A surface crowded with lysine, arginine and glutamate is an awkward thing to bind. Its charged groups are already well solvated, so a binder must repay the cost of displacing water with well-placed hydrogen bonds, salt bridges and nonpolar contact. The site considered here, on an archaeal LysR family transcriptional regulator, is such a surface, mostly helical and with a few greasy side chains among the charges. The binder is a nanobody.

Target sequence: MKLKPKFKLWLEMDGKPIIGEGKADLLMEIYETGSLSAAARNLNISYRHAHEMVSELNERCGMEIIATEVGGASGGGTRLTKKGRKLVESYLAMKDGLENWLESQTI

Starting nanobody: EVKLVESGGGLVQPGGSLRLSCAASGSLLIFAIAGWYRQTPGKQRDLVADITPLGLTVYGDSVKGRFTISRDNTKNTVYLQMNSLKPEDTAVYYCYGNTLDDDDYWGQGTQVTVSS

Backbone model:
Amino acid sequence: MKLKPKFKLWLEMDGKPIIGEGKADLLMEIYETGSLSAAARNLNISYRHAHEMVSELNERCGMEIIATEVGGASGGGTRLTKKGRKLVESYLAMKDGLENWLESQTI
Amino acid sequence: EVKLVESGGGLVQPGGSLRLSCAASGSLLIFAIAGWYRQTPGKQRDLVADITPLGLTVYGDSVKGRFTISRDNTKNTVYLQMNSLKPEDTAVYYCYGNTLDDDDYWGQGTQVTVSS
């Protein structure tokens, strides 16, 4: 019998969950597409659910992780702020470290 | 304290290319974001490009498609490949690093001049 270990990872601040795999996936799709609606479609979730995830993230962090730009020379869109890029980077770096460690283990 | 030292600036004709390098005196990994800003006299520094350790990039609108940022964490160096240079790219280019704690680090700058 071969068992392959898995994990669930989320980051907390002051005892509150901030970001796990679902929100990290959403942040990466926003980074790649520049659009909350496109990110939601790519993740196969409703726009309303994606919007709730963004709103919760900004509220729990007490800062803008995601910002919406009203139209201009480049048009409107949704972008990660500098703090948002730092947050998703921290999550992904920790996830990669844990995955590498698990791959070196034998059960 | 980590210091940032730029190199690779100079004079180039329009349409030419330059590659800027920024060497960190210690680990580049203390920076959650590293990159380049540029400044012309009398103006504030403008973002040219920045990059995270895993490769998430942002480019200024005026340089998209012409400039490419990269980082080599093992050599503690950030690079800016500048292609299709225009006279309006003339500026002092500053290496930039920003830590997780939001501390800013700046190089002393290197001049890039694009002129016939």

Residues are numbered sequentially along each chain, not by an antibody scheme. All structures and binding effects described here are computed, and none has been measured. Every substitution is in the nanobody, and each mutant is built on and compared with the running best, initially the starting design. Substitutions carry forward only when a mutant takes over that role.

## Mutant 1: positions 52 and 100

Thr52→Asp replaces a CDR2 residue that hydrogen-bonds to the target's Glu89, and Leu100→Pro replaces a CDR3 residue resting on the target's Lys86. The pair is predicted to destabilize the complex severely. No reliable pose emerges. Aspartate may repel Glu89, and proline may distort the loop.

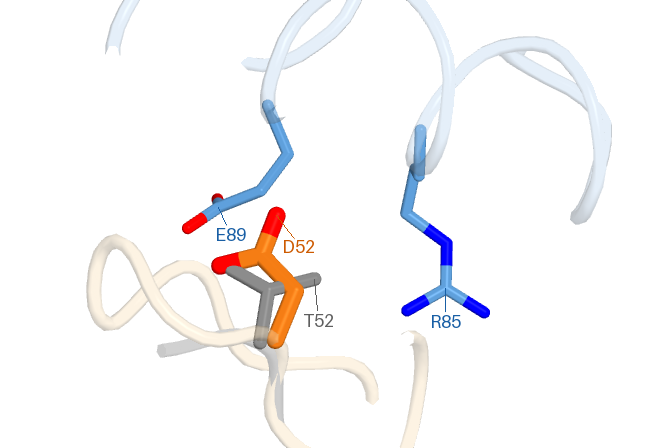
Thr52→Asp, overlaid on the earlier pose near target Arg85 and Glu89, with the old side chain gray, the new one orange and target residues blue. Each close-up shows one of several predicted models, with close polar atoms joined by dashes; the description keeps to bonds found in a majority of the models.

## Mutant 2: positions 33 and 53

Ile33→His alters a CDR1 residue lying against the target's Lys82 and Lys86, while Pro53→Val alters a CDR2 contact with its Glu89. Predicted binding is greatly reduced, and the nanobody cannot be placed with confidence. Histidine may suit the lysines' hydrocarbon stems poorly, though valine could share the blame.

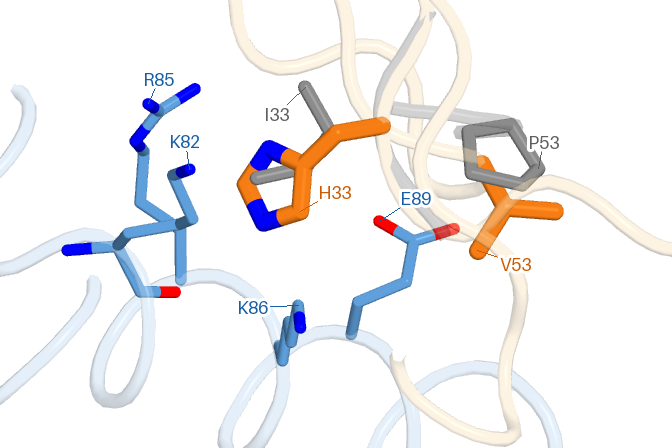
Ile33→His and Pro53→Val, overlaid on the earlier pose near target Lys82, Arg85, Lys86 and Glu89.

## Mutant 3: position 54

Leu54→Glu changes a CDR2 residue that touches the target's Glu89, Leu92 and Ala93 and bonds to Glu89 through its backbone. This substitution alone is predicted to be very harmful. With no trustworthy pose to inspect, the likely explanation is that a carboxylate fits badly between nonpolar groups and another acid.

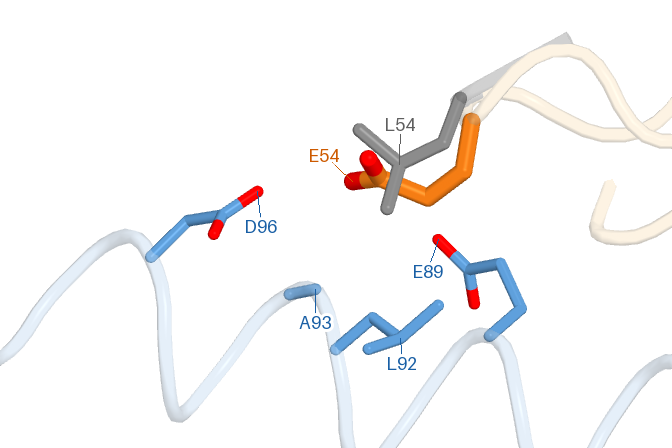
Leu54→Glu with target Glu89, Leu92, Ala93 and Asp96.

## Mutant 4: positions 53 and 56

Pro53→Lys replaces the proline beside the target's Glu89, and Leu56→Tyr replaces a CDR2 leucine nestled against its Met28 and Tyr31. Predicted binding is essentially unchanged. Lys53 makes a backbone hydrogen bond to Glu89. Tyr56 keeps the leucine's partners and reaches the target's Leu92, which the nanobody's Leu54 lets go, so gains and losses may cancel.

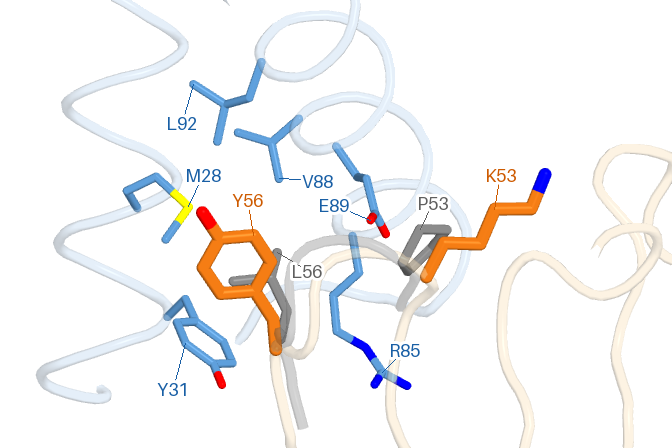
Pro53→Lys and Leu56→Tyr with target Met28, Tyr31, Glu89 and Leu92.

## Mutant 5: positions 54 and 56

Leu54→Phe and Leu56→Lys replace the leucines covering the target's Leu92 and Ala93, and its Met28 and Tyr31, respectively. The mutant comes out far behind in the prediction, without a dependable pose. The ring may be too bulky, or the lysine's charge unwelcome on a nonpolar patch.

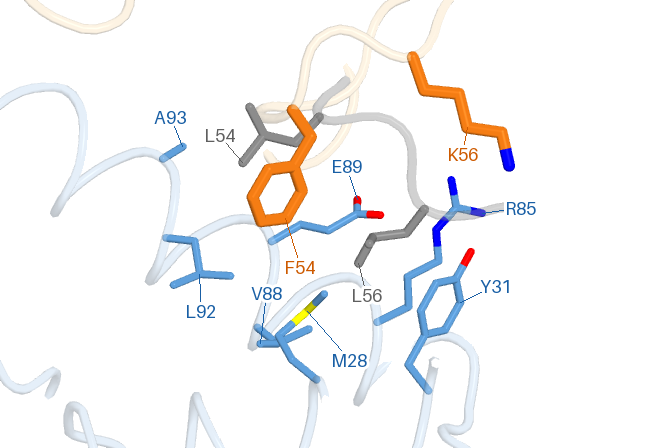
Leu54→Phe and Leu56→Lys with target Met28, Tyr31, Glu89, Leu92 and Ala93.

## Mutant 6: positions 32 and 99

Ala32→Ser in CDR1 and Thr99→Ser in CDR3 both border the target's Lys86, which the alanine touches and the threonine's backbone hydrogen-bonds. Together they are predicted to diminish binding. Both contacts survive, and Ser32 even adds a hydrogen bond to Lys86, so the contacts do not explain the loss.

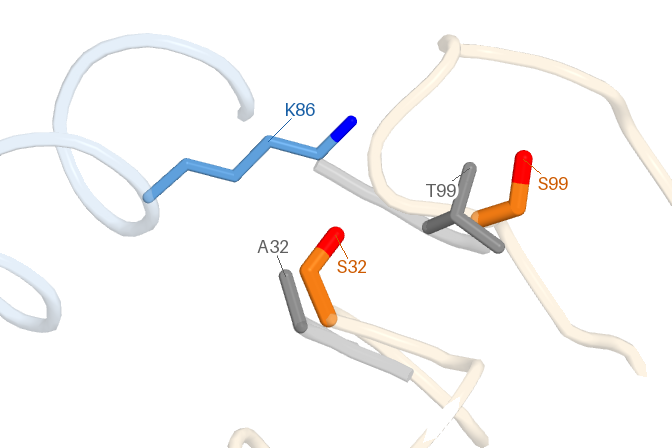
Ala32→Ser and Thr99→Ser with target Lys86.

## Mutant 7: positions 53 and 58

Pro53→Arg removes the proline's contact with the target's Glu89, and Val58→Glu replaces a CDR2 valine leaning on its Arg85. The pair is predicted to stabilize the complex and enters the running best. Glu58 forms salt bridges with the target's Arg79 and Arg85, while Arg53 only grazes Glu89 and the nanobody's Leu54 leaves Leu92. Charge pairing is a plausible cause, but neither substitution is tested alone.

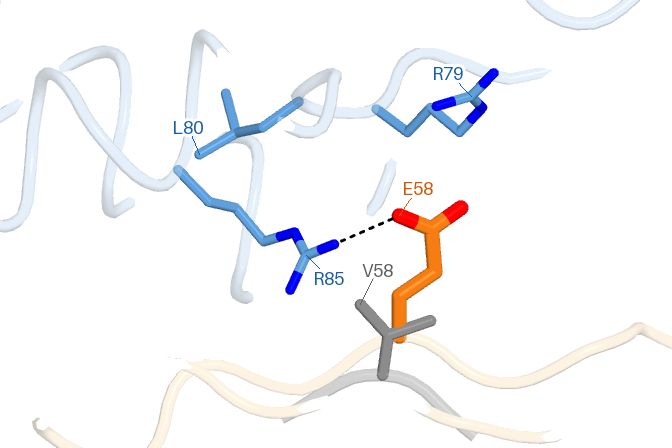
Val58→Glu with target Arg79, Leu80 and Arg85.

## Mutant 8: positions 96 and 100

In CDR3, Tyr96→Asp gives up a hydrogen bond to the target's Lys82, and Leu100→Gln replaces a leucine now only brushing its Lys86. Predicted binding is improved, and both substitutions are carried forward. The new side chains make only faint contact, Asp96 with Lys82 and Gln100 with Lys86 and Ser90. However, the nanobody's framework Tyr37 now hydrogen-bonds to Lys82, and its Thr52 settles against Arg85. The benefit may come from this resettling, or from extra negative charge near the lysines.

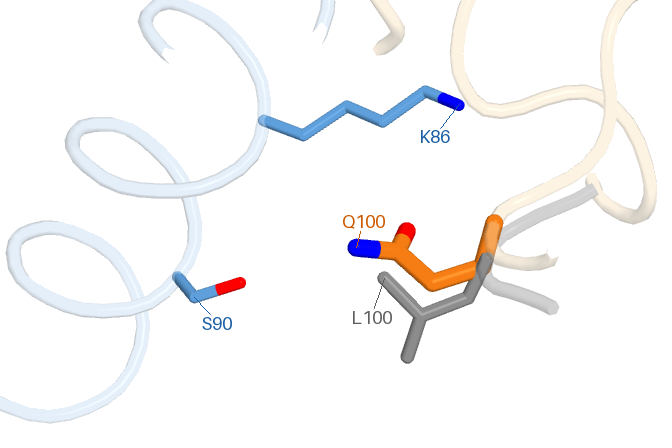
Leu100→Gln with target Lys86 and Ser90.

## Mutant 9: positions 100 and 104

Gln100→Lys changes a light contact with the target's Lys86 and Ser90, and Asp104→Gly changes a CDR3 residue with no steady partner. A large drop in binding is predicted. Lys100 only skims Lys86 and Gly104 touches nothing steadily, while the nanobody's Leu54 and Glu58 gain some packing. Contacts explain little, but both substitutions make the loop less negative beside a lysine-rich surface.

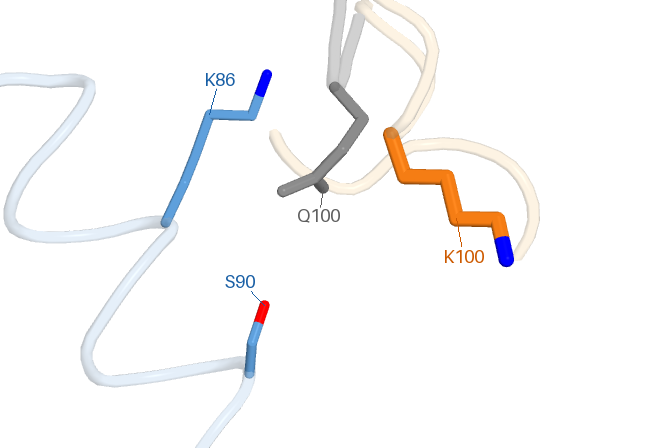
Gln100→Lys with target Lys86 and Ser90.

## Mutant 10: positions 52 and 57

Thr52→Glu replaces the threonine that touches the target's Arg85 and bonds to its Glu89. Thr57→Ile replaces one that bonds to its Tyr31 through both backbone and side chain. The combination is predicted to be strongly harmful. Glu52 gains a salt bridge with Arg85 but sits close to Glu89, Ile57 keeps only the backbone bond, and the nanobody's Leu56 slips off Arg85. Repulsion and lost hydrogen bonds probably outweigh the new bridge.

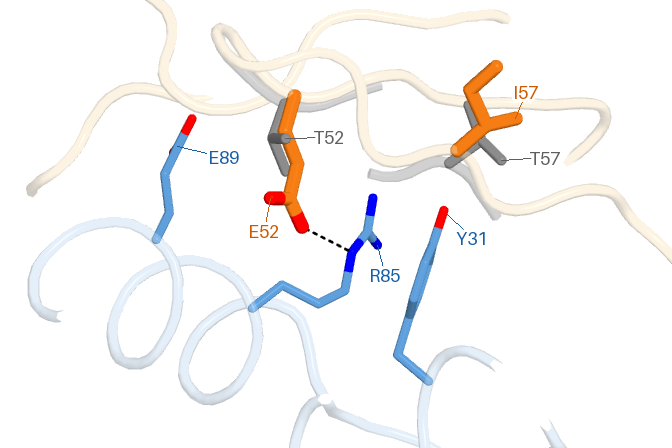
Thr52→Glu and Thr57→Ile with target Tyr31, Arg85 and Glu89.

## Mutant 11: position 56

Leu56→Ile reshapes a side chain that now spans the target's Met28, Tyr31, Arg85 and Glu89. It comes out behind in the prediction. Ile56 no longer reaches Glu89, and the nanobody's Tyr37 and Thr52 lose their holds on Lys82 and Arg85, respectively. Branching next to the backbone, which neither leucine nor tyrosine has, may shift the fit.

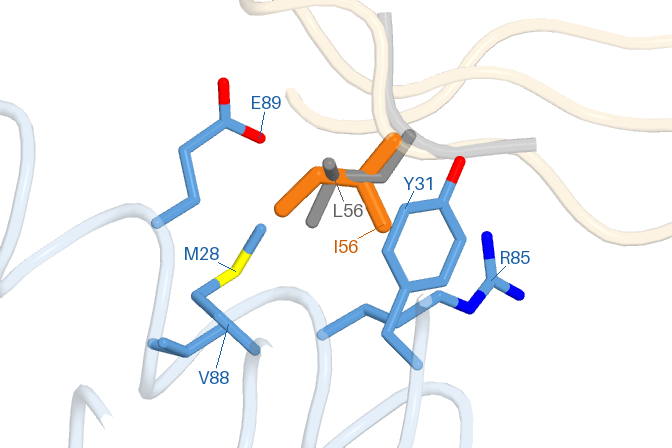
Leu56→Ile with target Met28, Tyr31, Arg85 and Glu89.

## Mutant 12: positions 50 and 53

Asp50→Tyr removes a CDR2 salt bridge with the target's Arg85, and Arg53→Lys changes a marginal contact with its Glu89. Predicted binding falls sharply, and no convincing pose is found. Since Lys53 was tolerated in mutant 4, suspicion falls on the bulky, uncharged tyrosine.

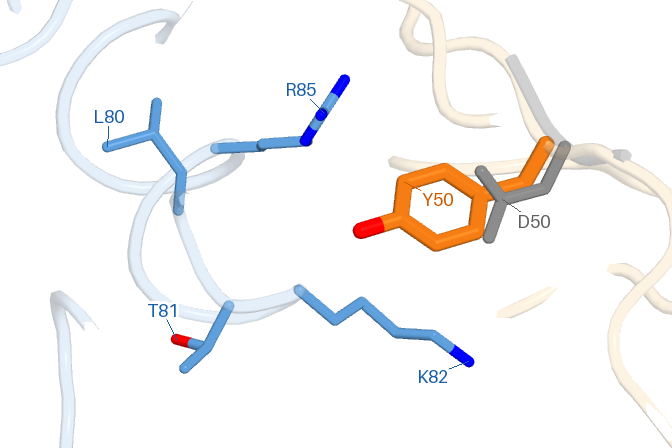
Asp50→Tyr with target Leu80, Thr81, Lys82 and Arg85.

## Mutant 13: positions 53 and 100

Arg53→Lys and Gln100→Leu replace residues that lightly touch the target, the first at Glu89 and the second at Lys86 and Ser90. The pair is predicted to be harmless but no help. Lys53 bonds to Glu89 through its backbone and Leu100 rests on Lys86, while the nanobody's Thr52 leaves Arg85. This tolerance hints that Tyr50 drove the loss in mutant 12, and Asp96 the gain in mutant 8.

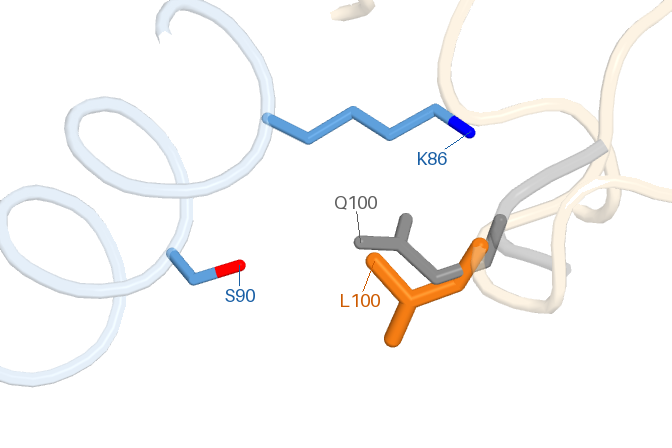
Gln100→Leu with target Lys86 and Ser90.

## Mutant 14: position 103

Asp103→Asn neutralizes a CDR3 residue with no lasting target contact. Predicted binding stays about the same. Asn103 also makes no steady contact, suggesting that not every acid in this loop matters.

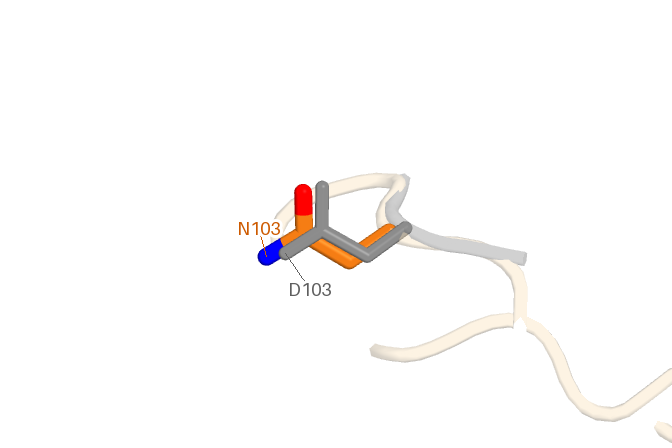
Asp103→Asn, with no target residue close enough to draw.

## Mutant 15: position 51

Ile51→Thr puts a smaller, polar side chain at a CDR2 position with no steady target contact. It is predicted to boost binding and becomes part of the running best. Thr51 just brushes the target's Arg85, and the nanobody's Glu58 now lies against that arginine. The effect is probably indirect, through a small adjustment of CDR2.

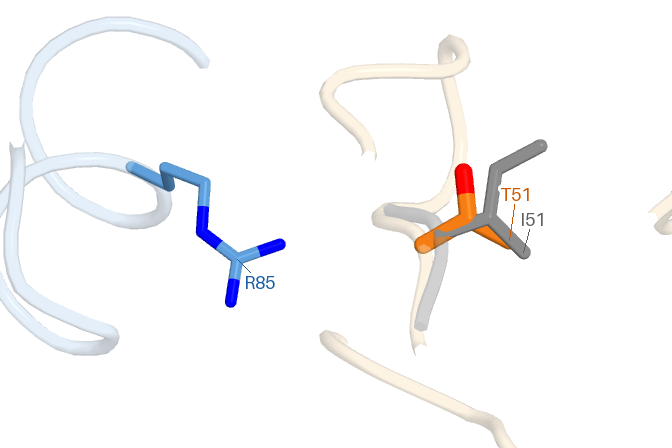
Ile51→Thr with target Arg85.

## Mutant 16: position 50

Asp50→Thr takes the charge out of the salt bridge with the target's Arg85. This is predicted to destabilize the complex greatly. Thr50 still hydrogen-bonds to Arg85, but the nanobody's Tyr37 loses Lys82. Its Glu58 trades packing against Arg85 for salt bridges with Arg79 and Arg85, which had lapsed in the running best. These evidently cannot compensate, so the carboxylate seems to be needed at position 50 itself.

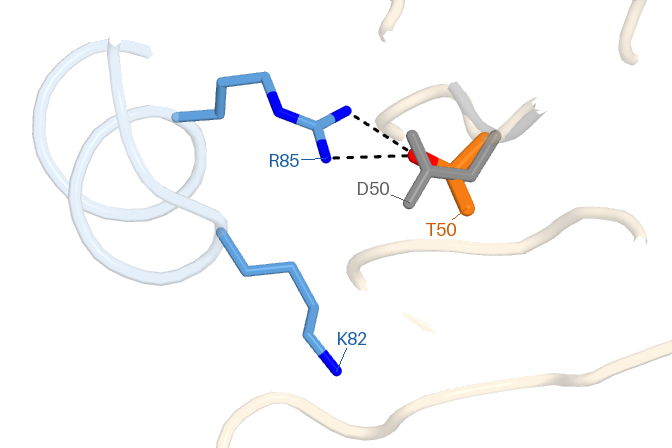
Asp50→Thr with target Lys82 and Arg85.

## Mutant 17: positions 52 and 58

Thr52→Val removes the hydroxyl bonded to the target's Glu89, and Glu58→Ile replaces the acid lying along its Arg85. The prediction puts this mutant far behind. Val52 still touches Glu89 but has no hydrogen bond, Ile58 contacts Tyr31 and Arg85, and the nanobody's Leu56 loses its grip on Arg85. New contacts elsewhere, including a salt bridge from its Asp104 to Lys82, apparently cannot offset leaving the target's charges with greasy neighbors.

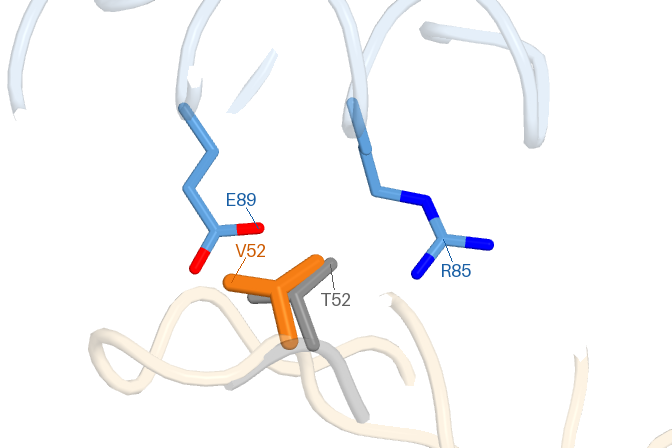
Thr52→Val with target Arg85 and Glu89.

## Mutant 18: positions 32 and 57

Ala32→Val enlarges the residue touching the target's Lys86, and Thr57→Met replaces one whose backbone bonds to its Tyr31. Predicted binding is reduced. Both contacts persist, but the nanobody's Thr52 and Glu58 stop resting on Arg85. Either larger side chain might nudge the nanobody out of position.

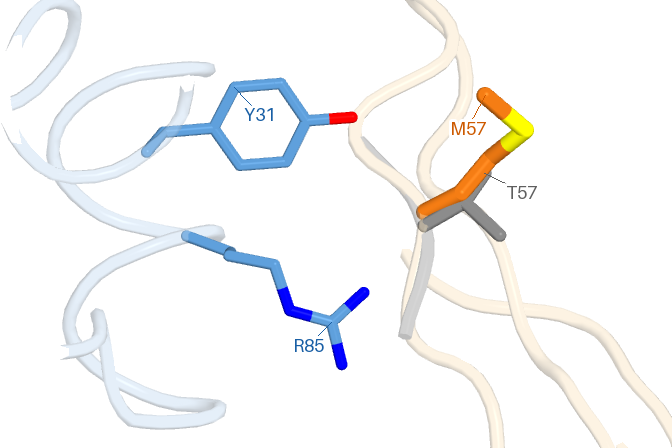
Thr57→Met with target Tyr31 and Arg85.

## Mutant 19: position 30

Ile30→Gly strips the side chain from a CDR1 residue with no steady partner on the target. It makes no appreciable difference to predicted binding. Gly30 is likewise out of steady contact, as fits a position outside the interface.

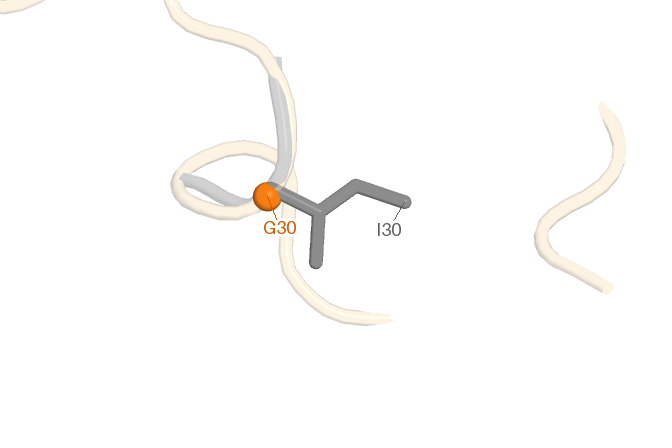
Ile30→Gly, with no target residue close enough to draw.

## What this target asks of a binder

The best design overall is mutant 15, carrying Ile51→Thr, Pro53→Arg, Val58→Glu, Tyr96→Asp and Leu100→Gln. It comes out far ahead of the start in the prediction, with a confidently modelled interface.

Final nanobody: EVKLVESGGGLVQPGGSLRLSCAASGSLLIFAIAGWYRQTPGKQRDLVADTTRLGLTEYGDSVKGRFTISRDNTKNTVYLQMNSLKPEDTAVYYCDGNTQDDDDYWGQGTQVTVSS

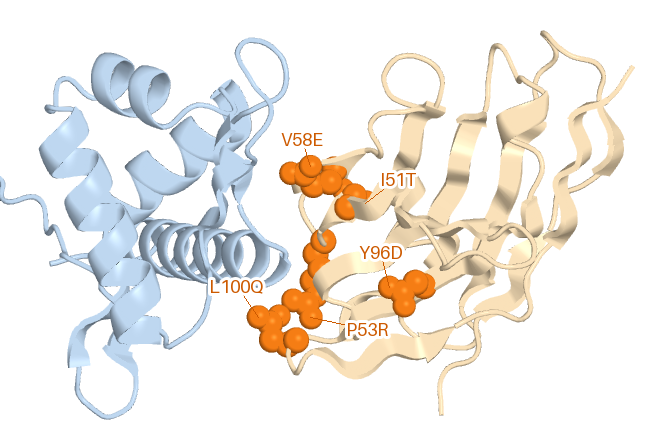
The whole final complex, with the target pale blue, the nanobody pale orange and side chains that differ from the start as orange spheres.

The predictions favor a CDR2 built around the target's Arg85 and Glu89. Arg85 wants an acid at nanobody position 50, with Glu58 alongside and threonine preferred to isoleucine at 51. Glu89 is served by the small hydroxyl side chain of Thr52 and the backbone of residues 53 and 54, with either arginine or lysine at 53. Leucine suits positions 54 and 56, the latter covering the target's Met28 and Tyr31, and the backbone of Thr57 bonds to that tyrosine.

For the target's lysines, the predictions favor nonpolar contact from Ala32 and Ile33, combined with polar partners. The nanobody's Tyr37 bonds to Lys82, its Asn98 and Thr99 bond to Lys86, and its Asp102 forms salt bridges with Lys83 and Lys86. Asp96 belongs to a favorable pair, while positions 30 and 103 appear tolerant.

The clearest things to avoid, according to single substitutions, are losing the charge at 50, placing an acid at 54 and using isoleucine at 56. Paired substitutions also caution against replacing Thr52 or Ala32, and against making CDR3 markedly more positive. On this surface, a new salt bridge or hydrogen bond does not reliably improve predicted binding, especially when it displaces an existing one.